Target, a bacterial plasmid stabilization protein: MRRRIVFSPEAQADLLSLYDYIADQSGEARAIAYVEQIEAYCRGFVTFPKRGTRRDDIRDGLRTVGFKRRLTIAFHVEPDRVVFDRILYGGRDVERAFH

Starting binder, a nanobody: EVQLVESGGGLVQAGGSLRLFCAASGFTFSNSYMAWLRQAPGKRREWVALIDEDDELLYADSVKDRFTISRDNAKNTVSLQMNSLKPEDTAIYFCARRDSRFKYLWGQGTQVTVSS

Backbone model:
Amino acid sequence: MRRRIVFSPEAQADLLSLYDYIADQSGEARAIAYVEQIEAYCRGFVTFPKRGTRRDDIRDGLRTVGFKRRLTIAFHVEPDRVVFDRILYGGRDVERAFH
Amino acid sequence: EVQLVESGGGLVQAGGSLRLFCAASGFTFSNSYMAWLRQAPGKRREWVALIDEDDELLYADSVKDRFTISRDNAKNTVSLQMNSLKPEDTAIYFCARRDSRFKYLWGQGTQVTVSS
């Protein structure tokens, strides 16, 4: 019933870039809090993971969901896990992220 | 006391190679998320290579096929092999570790200067 949550290497790099950006702009405490909120949200996908908008036009099985107005989370669902493929901040182009 | 210390930086001619090391004190690297980032003068710091808790690797496009990240758990180090260096690679290089609470620990950095 419950699936594992996995962040792809690309999503982990996205999180690192976001952390470093926020820490530079607003301090480490705010960066930690923001990234923790993203992770907590993603952990909720262990149940009812088929959310958001289907983007099979970009990649078969791809889905996107918005978070906190400035974040687009791209993911796909496998039988035993939810894989977060990208964590895109500031209106970054999803199509370009998945060449 | 938990610290990361980078070493191996220096001056090298374009086309040359350099190997950076990141050593930890106060903890072990095994199954840790580790990354190398760089900051060129007047630029924002950017990631260049990472190795995750499952030893999966990723490289920034600008360094792909030239840089290799590796981990040596016996020596408790992470290294960055840099080949075919370009003047654009001139930067302060930092290693970083992400802990289980998504807090990043940074080293002080090591300077790499690539002359034309």

The site is helical, with nonpolar and acidic side chains. Binder CDR1 and CDR2 meet target Pro9, Glu10, Gln12 and Ala13, while CDR3 reaches target Gln12, Leu15, Leu16, Tyr19, Ile32, Val35 and Glu39. The framework lies against target Ala13, Leu16 and Tyr19 through Tyr21. Numbering is sequential along each chain, not an antibody scheme.

All structures and binding changes here are computed predictions, not observations. Each candidate carries mutations in the parent, the best binder so far.

What happens with tyrosine in place of Leu50, isoleucine in place of Phe102 and arginine in place of Tyr104?

Prediction: The candidate comes out far behind, with no reliable pose. In the parent, Leu50 in CDR2 rests on target Ala13. In CDR3, Phe102 covers target Leu15, Val35 and Glu39, and Tyr104 covers target Leu16 and Tyr19. Crowding at 50 or charge at 104 could disturb this packing.

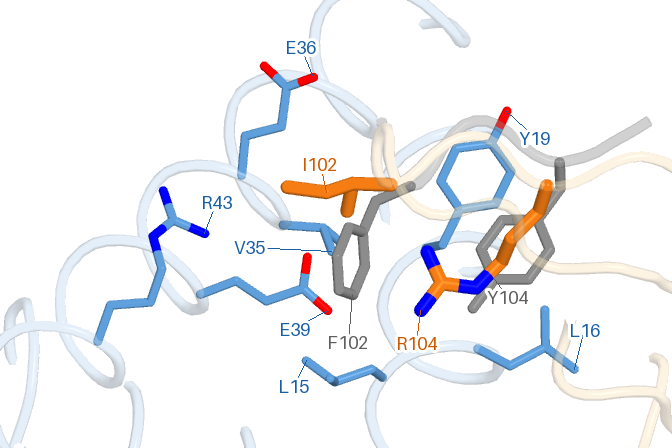
Arginine at 104 and isoleucine at 102 near target Leu16, Tyr19 and Val35, with old side chains gray, new ones orange and target residues blue. Each close-up shows one of several predicted models, with close polar atoms joined by dashes; the description keeps to bonds found in a majority of the models.

How does valine in place of Ala35 fare with phenylalanine in place of Leu58?

Prediction: The effect is strongly negative, and the binder cannot be placed with confidence. Ala35 in CDR1 grazes target Leu16 in the parent, and Leu58 in CDR2 lies against target Pro9 and Glu10. Both replacements are larger and may not fit.

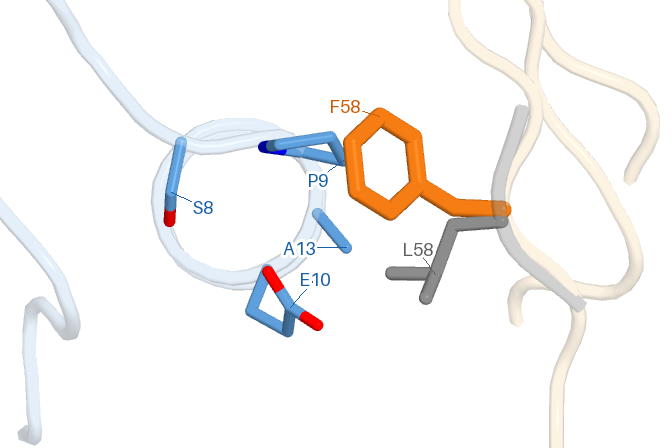
Phenylalanine at 58, laid onto the parent's pose, beside target Pro9 and Glu10.

What about proline in place of Glu53 and histidine in place of Tyr104?

Prediction: This pair comes out behind, without a dependable pose. The parent's Glu53 only brushes target Gln12, but proline could distort CDR2. Histidine, smaller and more polar than tyrosine, may cover target Leu16 and Tyr19 less well.

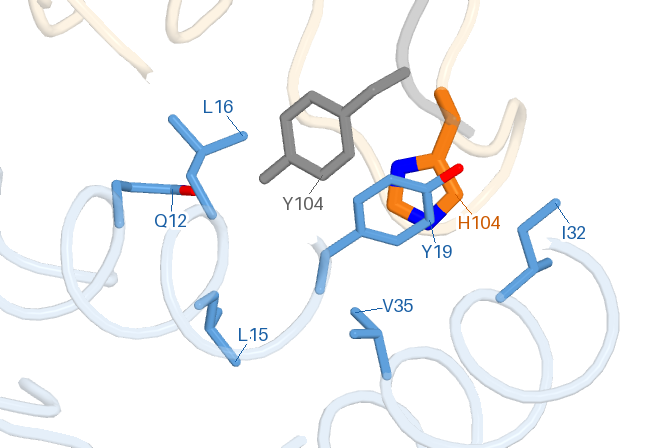
Histidine at 104 with target Leu15, Leu16 and Tyr19.

What follows from asparagine in place of Leu57 and tyrosine in place of Arg101?

Prediction: The effect is negative, and the pose is uncertain. In the parent, Leu57 in CDR2 has no lasting target contact and Arg101 in CDR3 hardly reaches target Glu36, so the contacts do not explain the loss.

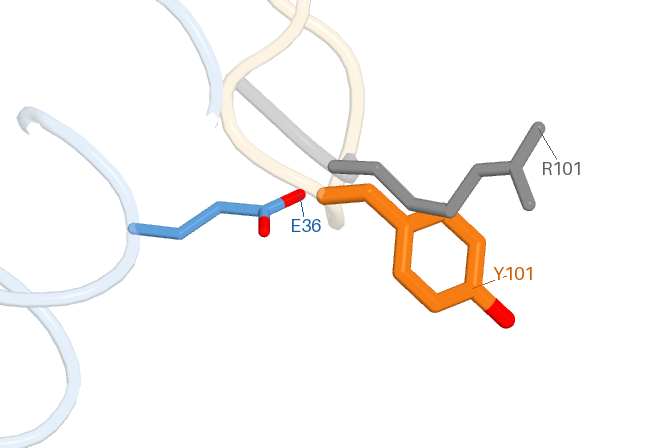
Tyrosine at 101 near target Glu36.

How does the binder respond to aspartate in place of Leu50 and serine in place of Leu58?

Prediction: It falls far behind, and no trustworthy pose emerges. The parent's leucines cover target Pro9, Glu10 and Ala13. Short polar replacements probably give up that packing, and aspartate may pay a cost for burying its charge.

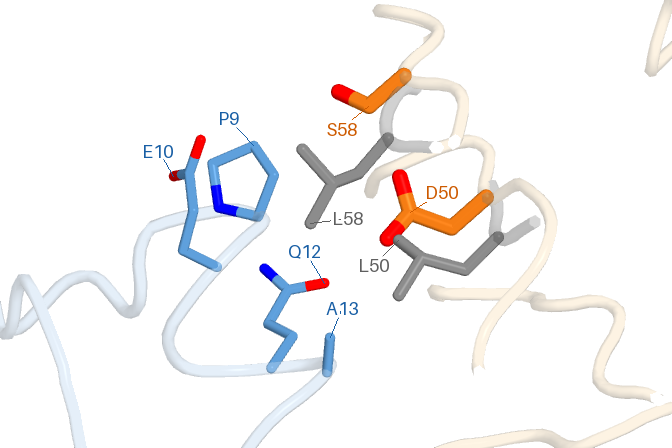
Serine at 58 and aspartate at 50 with target Pro9, Glu10 and Ala13.

What is the effect of glutamine in place of Glu56 and histidine in place of Phe102?

Prediction: It is positive, and this candidate becomes the parent. In CDR2, Gln56 settles against target Pro9, which glutamate only skimmed. His102 gives up target Leu15, keeps Val35, adds Glu36 and hydrogen-bonds to Glu39. A donor plausibly suits this acidic patch, though either mutation could supply the gain.

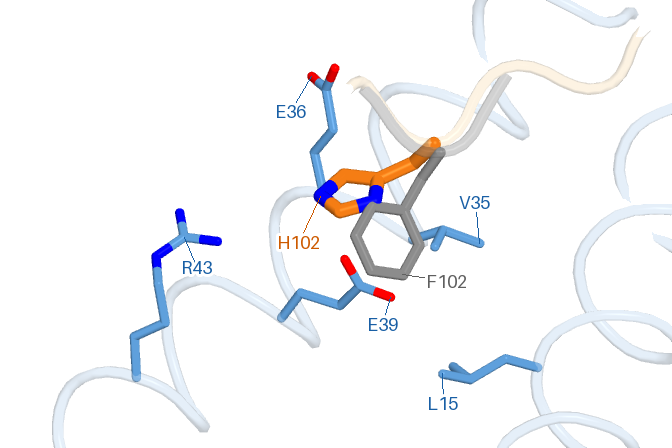
Histidine at 102 with target Leu15, Val35, Glu36 and Glu39.

Where do asparagine in place of Asp52 and isoleucine in place of Leu57 leave the design?

Prediction: It comes out far ahead, and both CDR2 mutations are carried forward. Asn52 keeps aspartate's hydrogen bond to target Gln12 and now also packs against it, while position 57 stays off the target. A neutral amide may be easier to bury than a carboxylate, but an indirect contribution from Ile57 remains possible.

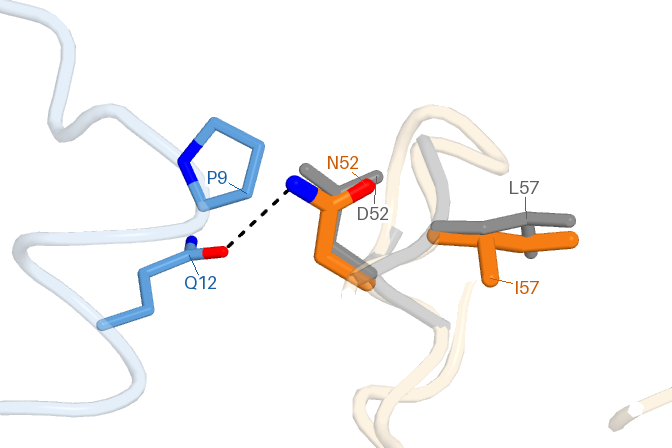
Asparagine at 52 and isoleucine at 57 with target Pro9 and Gln12.

What happens with arginine in place of Lys103 and serine in place of Tyr104?

Prediction: A large negative effect follows. The parent's Lys103 lies along target Glu28 and Ile32, and Tyr104 along target Leu16 and Tyr19, but neither replacement holds a contact. The binder shifts, also losing Asn52's hydrogen bond to target Gln12. Removing the aromatic ring is a likely cause.

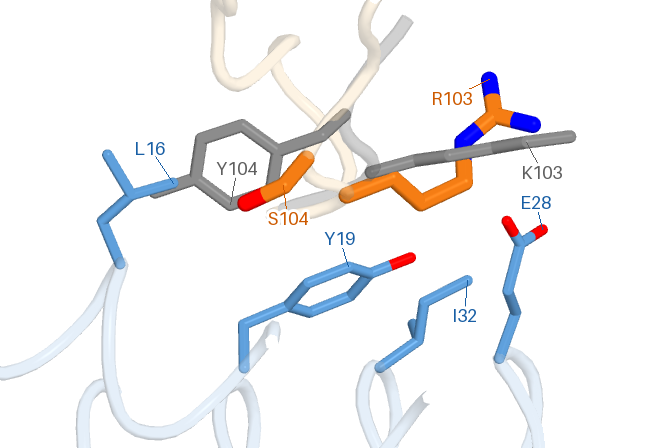
Serine at 104 and arginine at 103 with target Leu16, Tyr19, Glu28 and Ile32.

What about glutamate in place of both Tyr33 and His102?

Prediction: The candidate lands far behind. Position 33 in CDR1 still touches target Gln12 but loses the hydrogen bond to its backbone. Glu102 puts a negative charge beside target Glu39, suggesting repulsion. The binder moves, gaining contacts at target Arg4, Val6 and Phe7 but losing framework contacts, including Arg45's salt bridge to target Asp20.

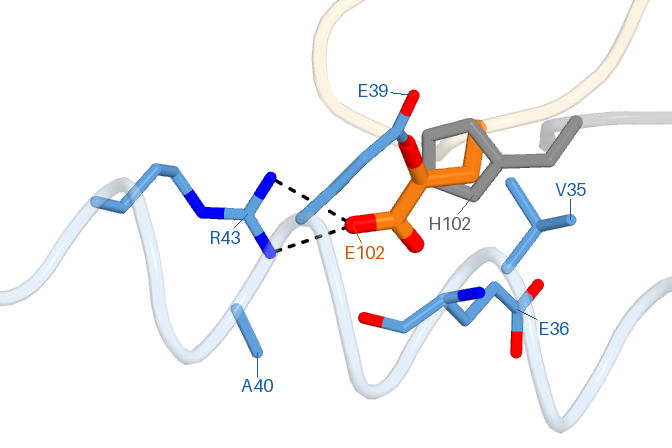
Glutamate at 102 with target Glu36, Glu39 and Arg43.

How do isoleucine in place of Leu50, tryptophan in place of Gln56 and arginine in place of Lys103 fare?

Prediction: Together they come out behind. They still meet target Ala13, Pro9 and Ile32, respectively, but position 103 leaves target Glu28, and binder Asn52 loses its hold on target Gln12. Reshaping its CDR2 neighbours may displace that asparagine.

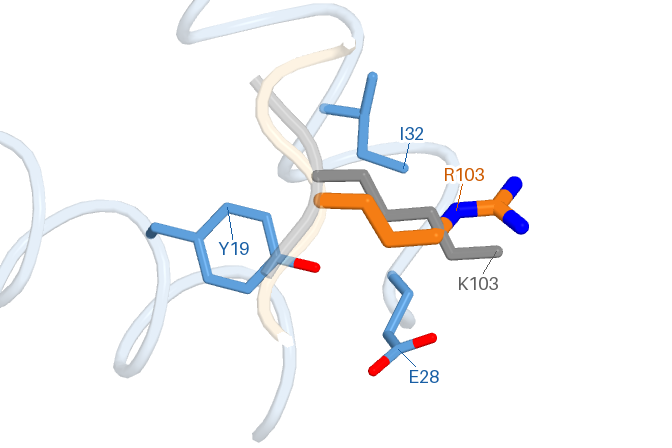
Arginine at 103 with target Tyr19, Glu28 and Ile32.

What results from glycine in place of Arg98 and asparagine in place of Tyr104?

Prediction: The effect is negative. CDR3 loses Arg98's salt bridge to target Glu39 and Tyr104's packing on target Leu16 and Tyr19. The pose changes, and binder His102 parts from target Val35 and Glu39. Either mutation may remove a support for the loop.

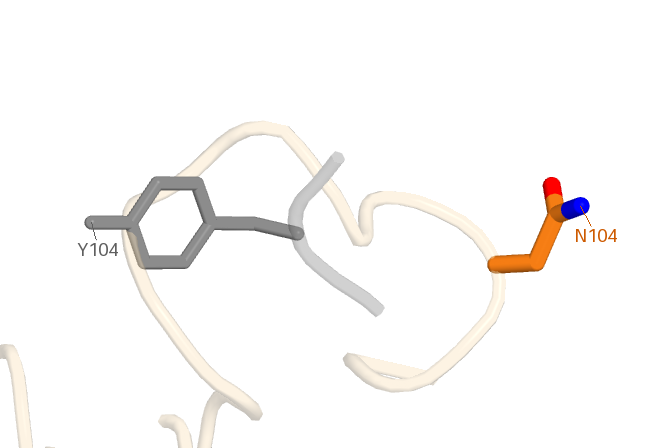
Asparagine at 104, with the parent laid onto the new pose and no target residue close enough to draw.

What comes of phenylalanine in place of Tyr33, alanine in place of Glu53 and arginine in place of Lys103?

Prediction: This candidate comes out ahead and is the new parent. Phe33 forfeits the backbone hydrogen bond but packs against target Leu16 as well as Gln12, and framework Trp106 gains contact with target Leu16 and Asp20. Ala53 sits clear of the target, while Arg103 keeps lysine's partners. Better nonpolar packing around target Leu16 may explain the shared gain.

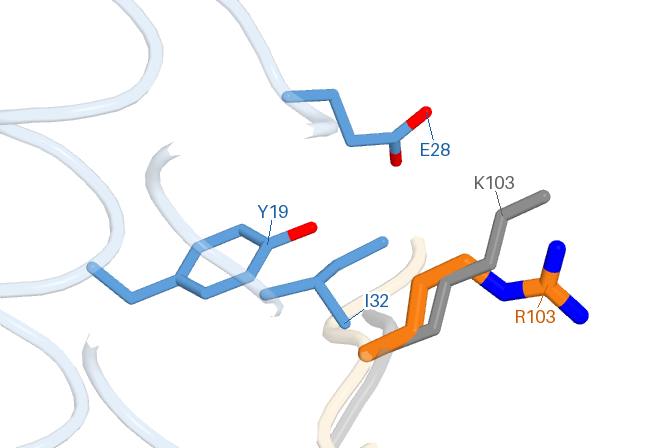
Arginine at 103 beside target Tyr19, Glu28 and Ile32.

How does the binder take serine in place of Asn52, tyrosine in place of Arg98 and phenylalanine in place of Tyr104?

Prediction: The combined effect is negative. Ser52 scarcely reaches target Gln12, and Tyr98 trades the salt bridge with target Glu39 for a hydrogen bond, adding contact with target Val35. Phe104 keeps tyrosine's partners and adds target Leu15, but binder Trp106 loses target Leu16. The lost interactions may outweigh the new packing.

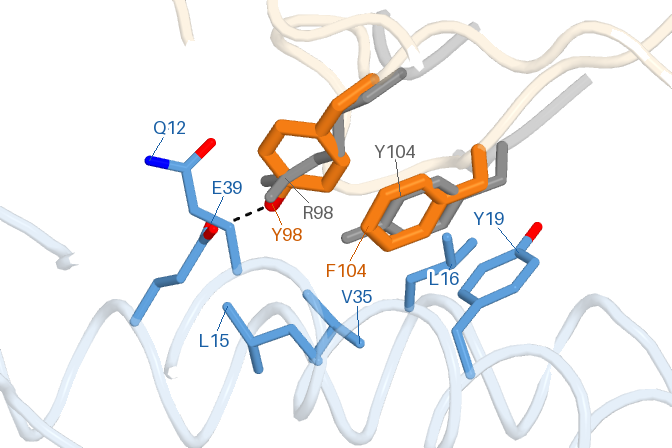
Phenylalanine at 104 and tyrosine at 98 with target Leu16, Tyr19, Val35 and Glu39.

What about leucine in place of Phe29 and valine in place of Met34?

Prediction: The result is about level, and the parent stays. Neither CDR1 position holds a target contact before or after, which probably explains the tolerance.

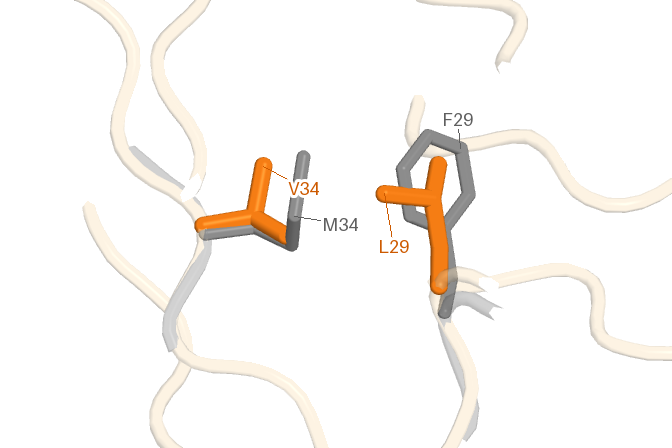
Leucine at 29 and valine at 34, with no target residue near enough to show.

What follows from tyrosine in place of Leu50 and serine in place of Arg98?

Prediction: The pair comes out far behind, with no convincing pose. Tyrosine may be too bulky where leucine meets target Ala13, and serine cannot replace arginine's salt bridge to target Glu39.

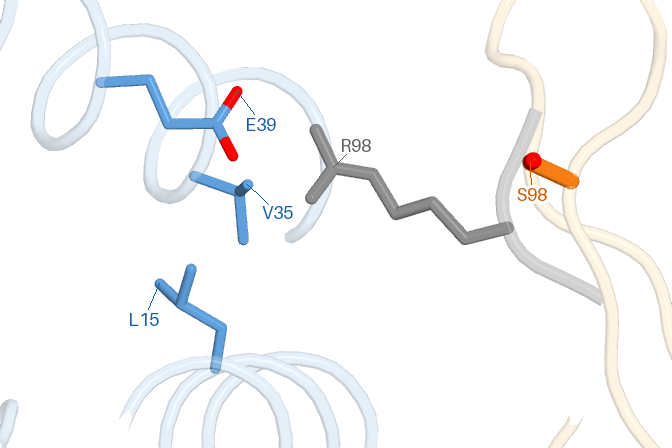
Serine at 98, laid onto the parent's pose, with target Leu15, Val35 and Glu39.

How does serine in place of both Arg101 and His102 fare?

Prediction: The effect is roughly neutral, and neither mutation is kept. Position 101 remains at the fringe, near target Ile32. Like histidine, Ser102 touches target Glu36 and hydrogen-bonds to target Glu39, suggesting that the ring is dispensable.

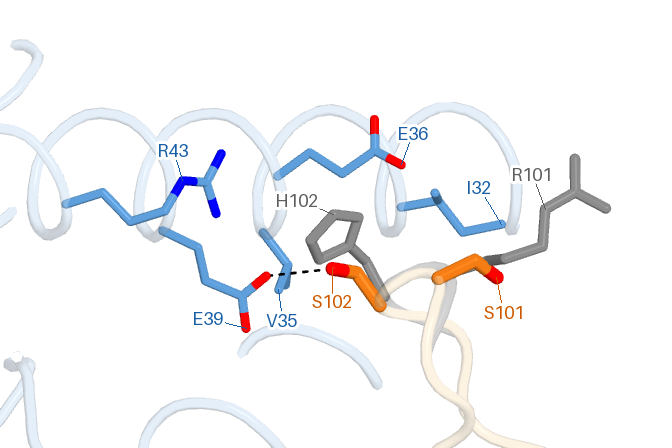
Serines at 101 and 102 with target Ile32, Glu36 and Glu39.

What happens with leucine in place of Phe29 and serine in place of His102?

Prediction: The candidate runs about even with the parent, which is retained. Leu29 stays off the target. Ser102 loses packing on target Glu36 but preserves the hydrogen bond to target Glu39, which may be what matters here.

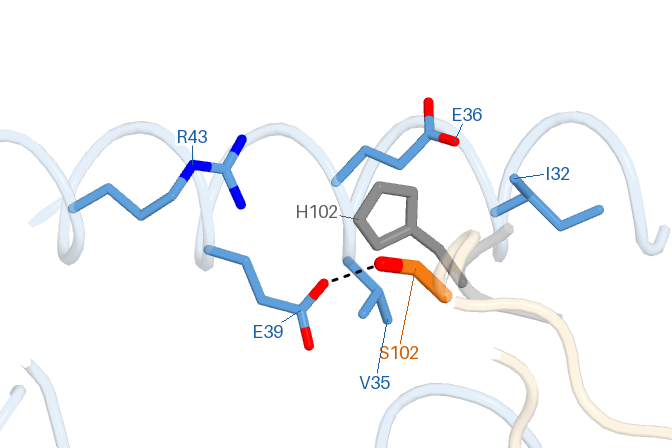
Serine at 102 with target Val35, Glu36 and Glu39.

The best design overall comes out far ahead of the start in the prediction, with a confidently modelled interface. Its new residues are Phe33, Asn52, Ala53, Gln56, Ile57, His102 and Arg103.

Final binder: EVQLVESGGGLVQAGGSLRLFCAASGFTFSNSFMAWLRQAPGKRREWVALINADDQILYADSVKDRFTISRDNAKNTVSLQMNSLKPEDTAIYFCARRDSRHRYLWGQGTQVTVSS

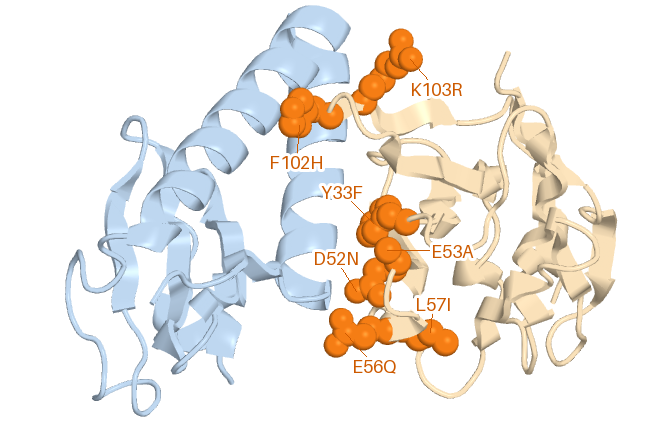
The final complex, with the target pale blue, the binder pale orange and side chains that differ from the start as orange spheres.

The predictions favor a binder that covers the target's nonpolar surface and offers polar partners around it, although mutations always came in groups, so each position's role is inferred. Target Leu16 and Tyr19 take aromatic cover from binder Phe33, Tyr104 and Trp106. Binder Leu50 and Leu58 suit target Ala13 and Pro9. The framework adds Leu37 on target Leu16, Trp47 on target Ala13, Arg44 on target Tyr21 and Arg45 paired with target Asp20.

For polar partners, the predictions favor a neutral amide at binder position 52 for target Gln12, and arginine at 98 plus a hydrogen-bond donor at 102, histidine or serine, for target Glu39. They weigh against an acid at 102, smaller polar or charged residues at 104, removing the positive charge at 98, and bulkier, differently branched or polar substitutes for the leucines at 50 and 58.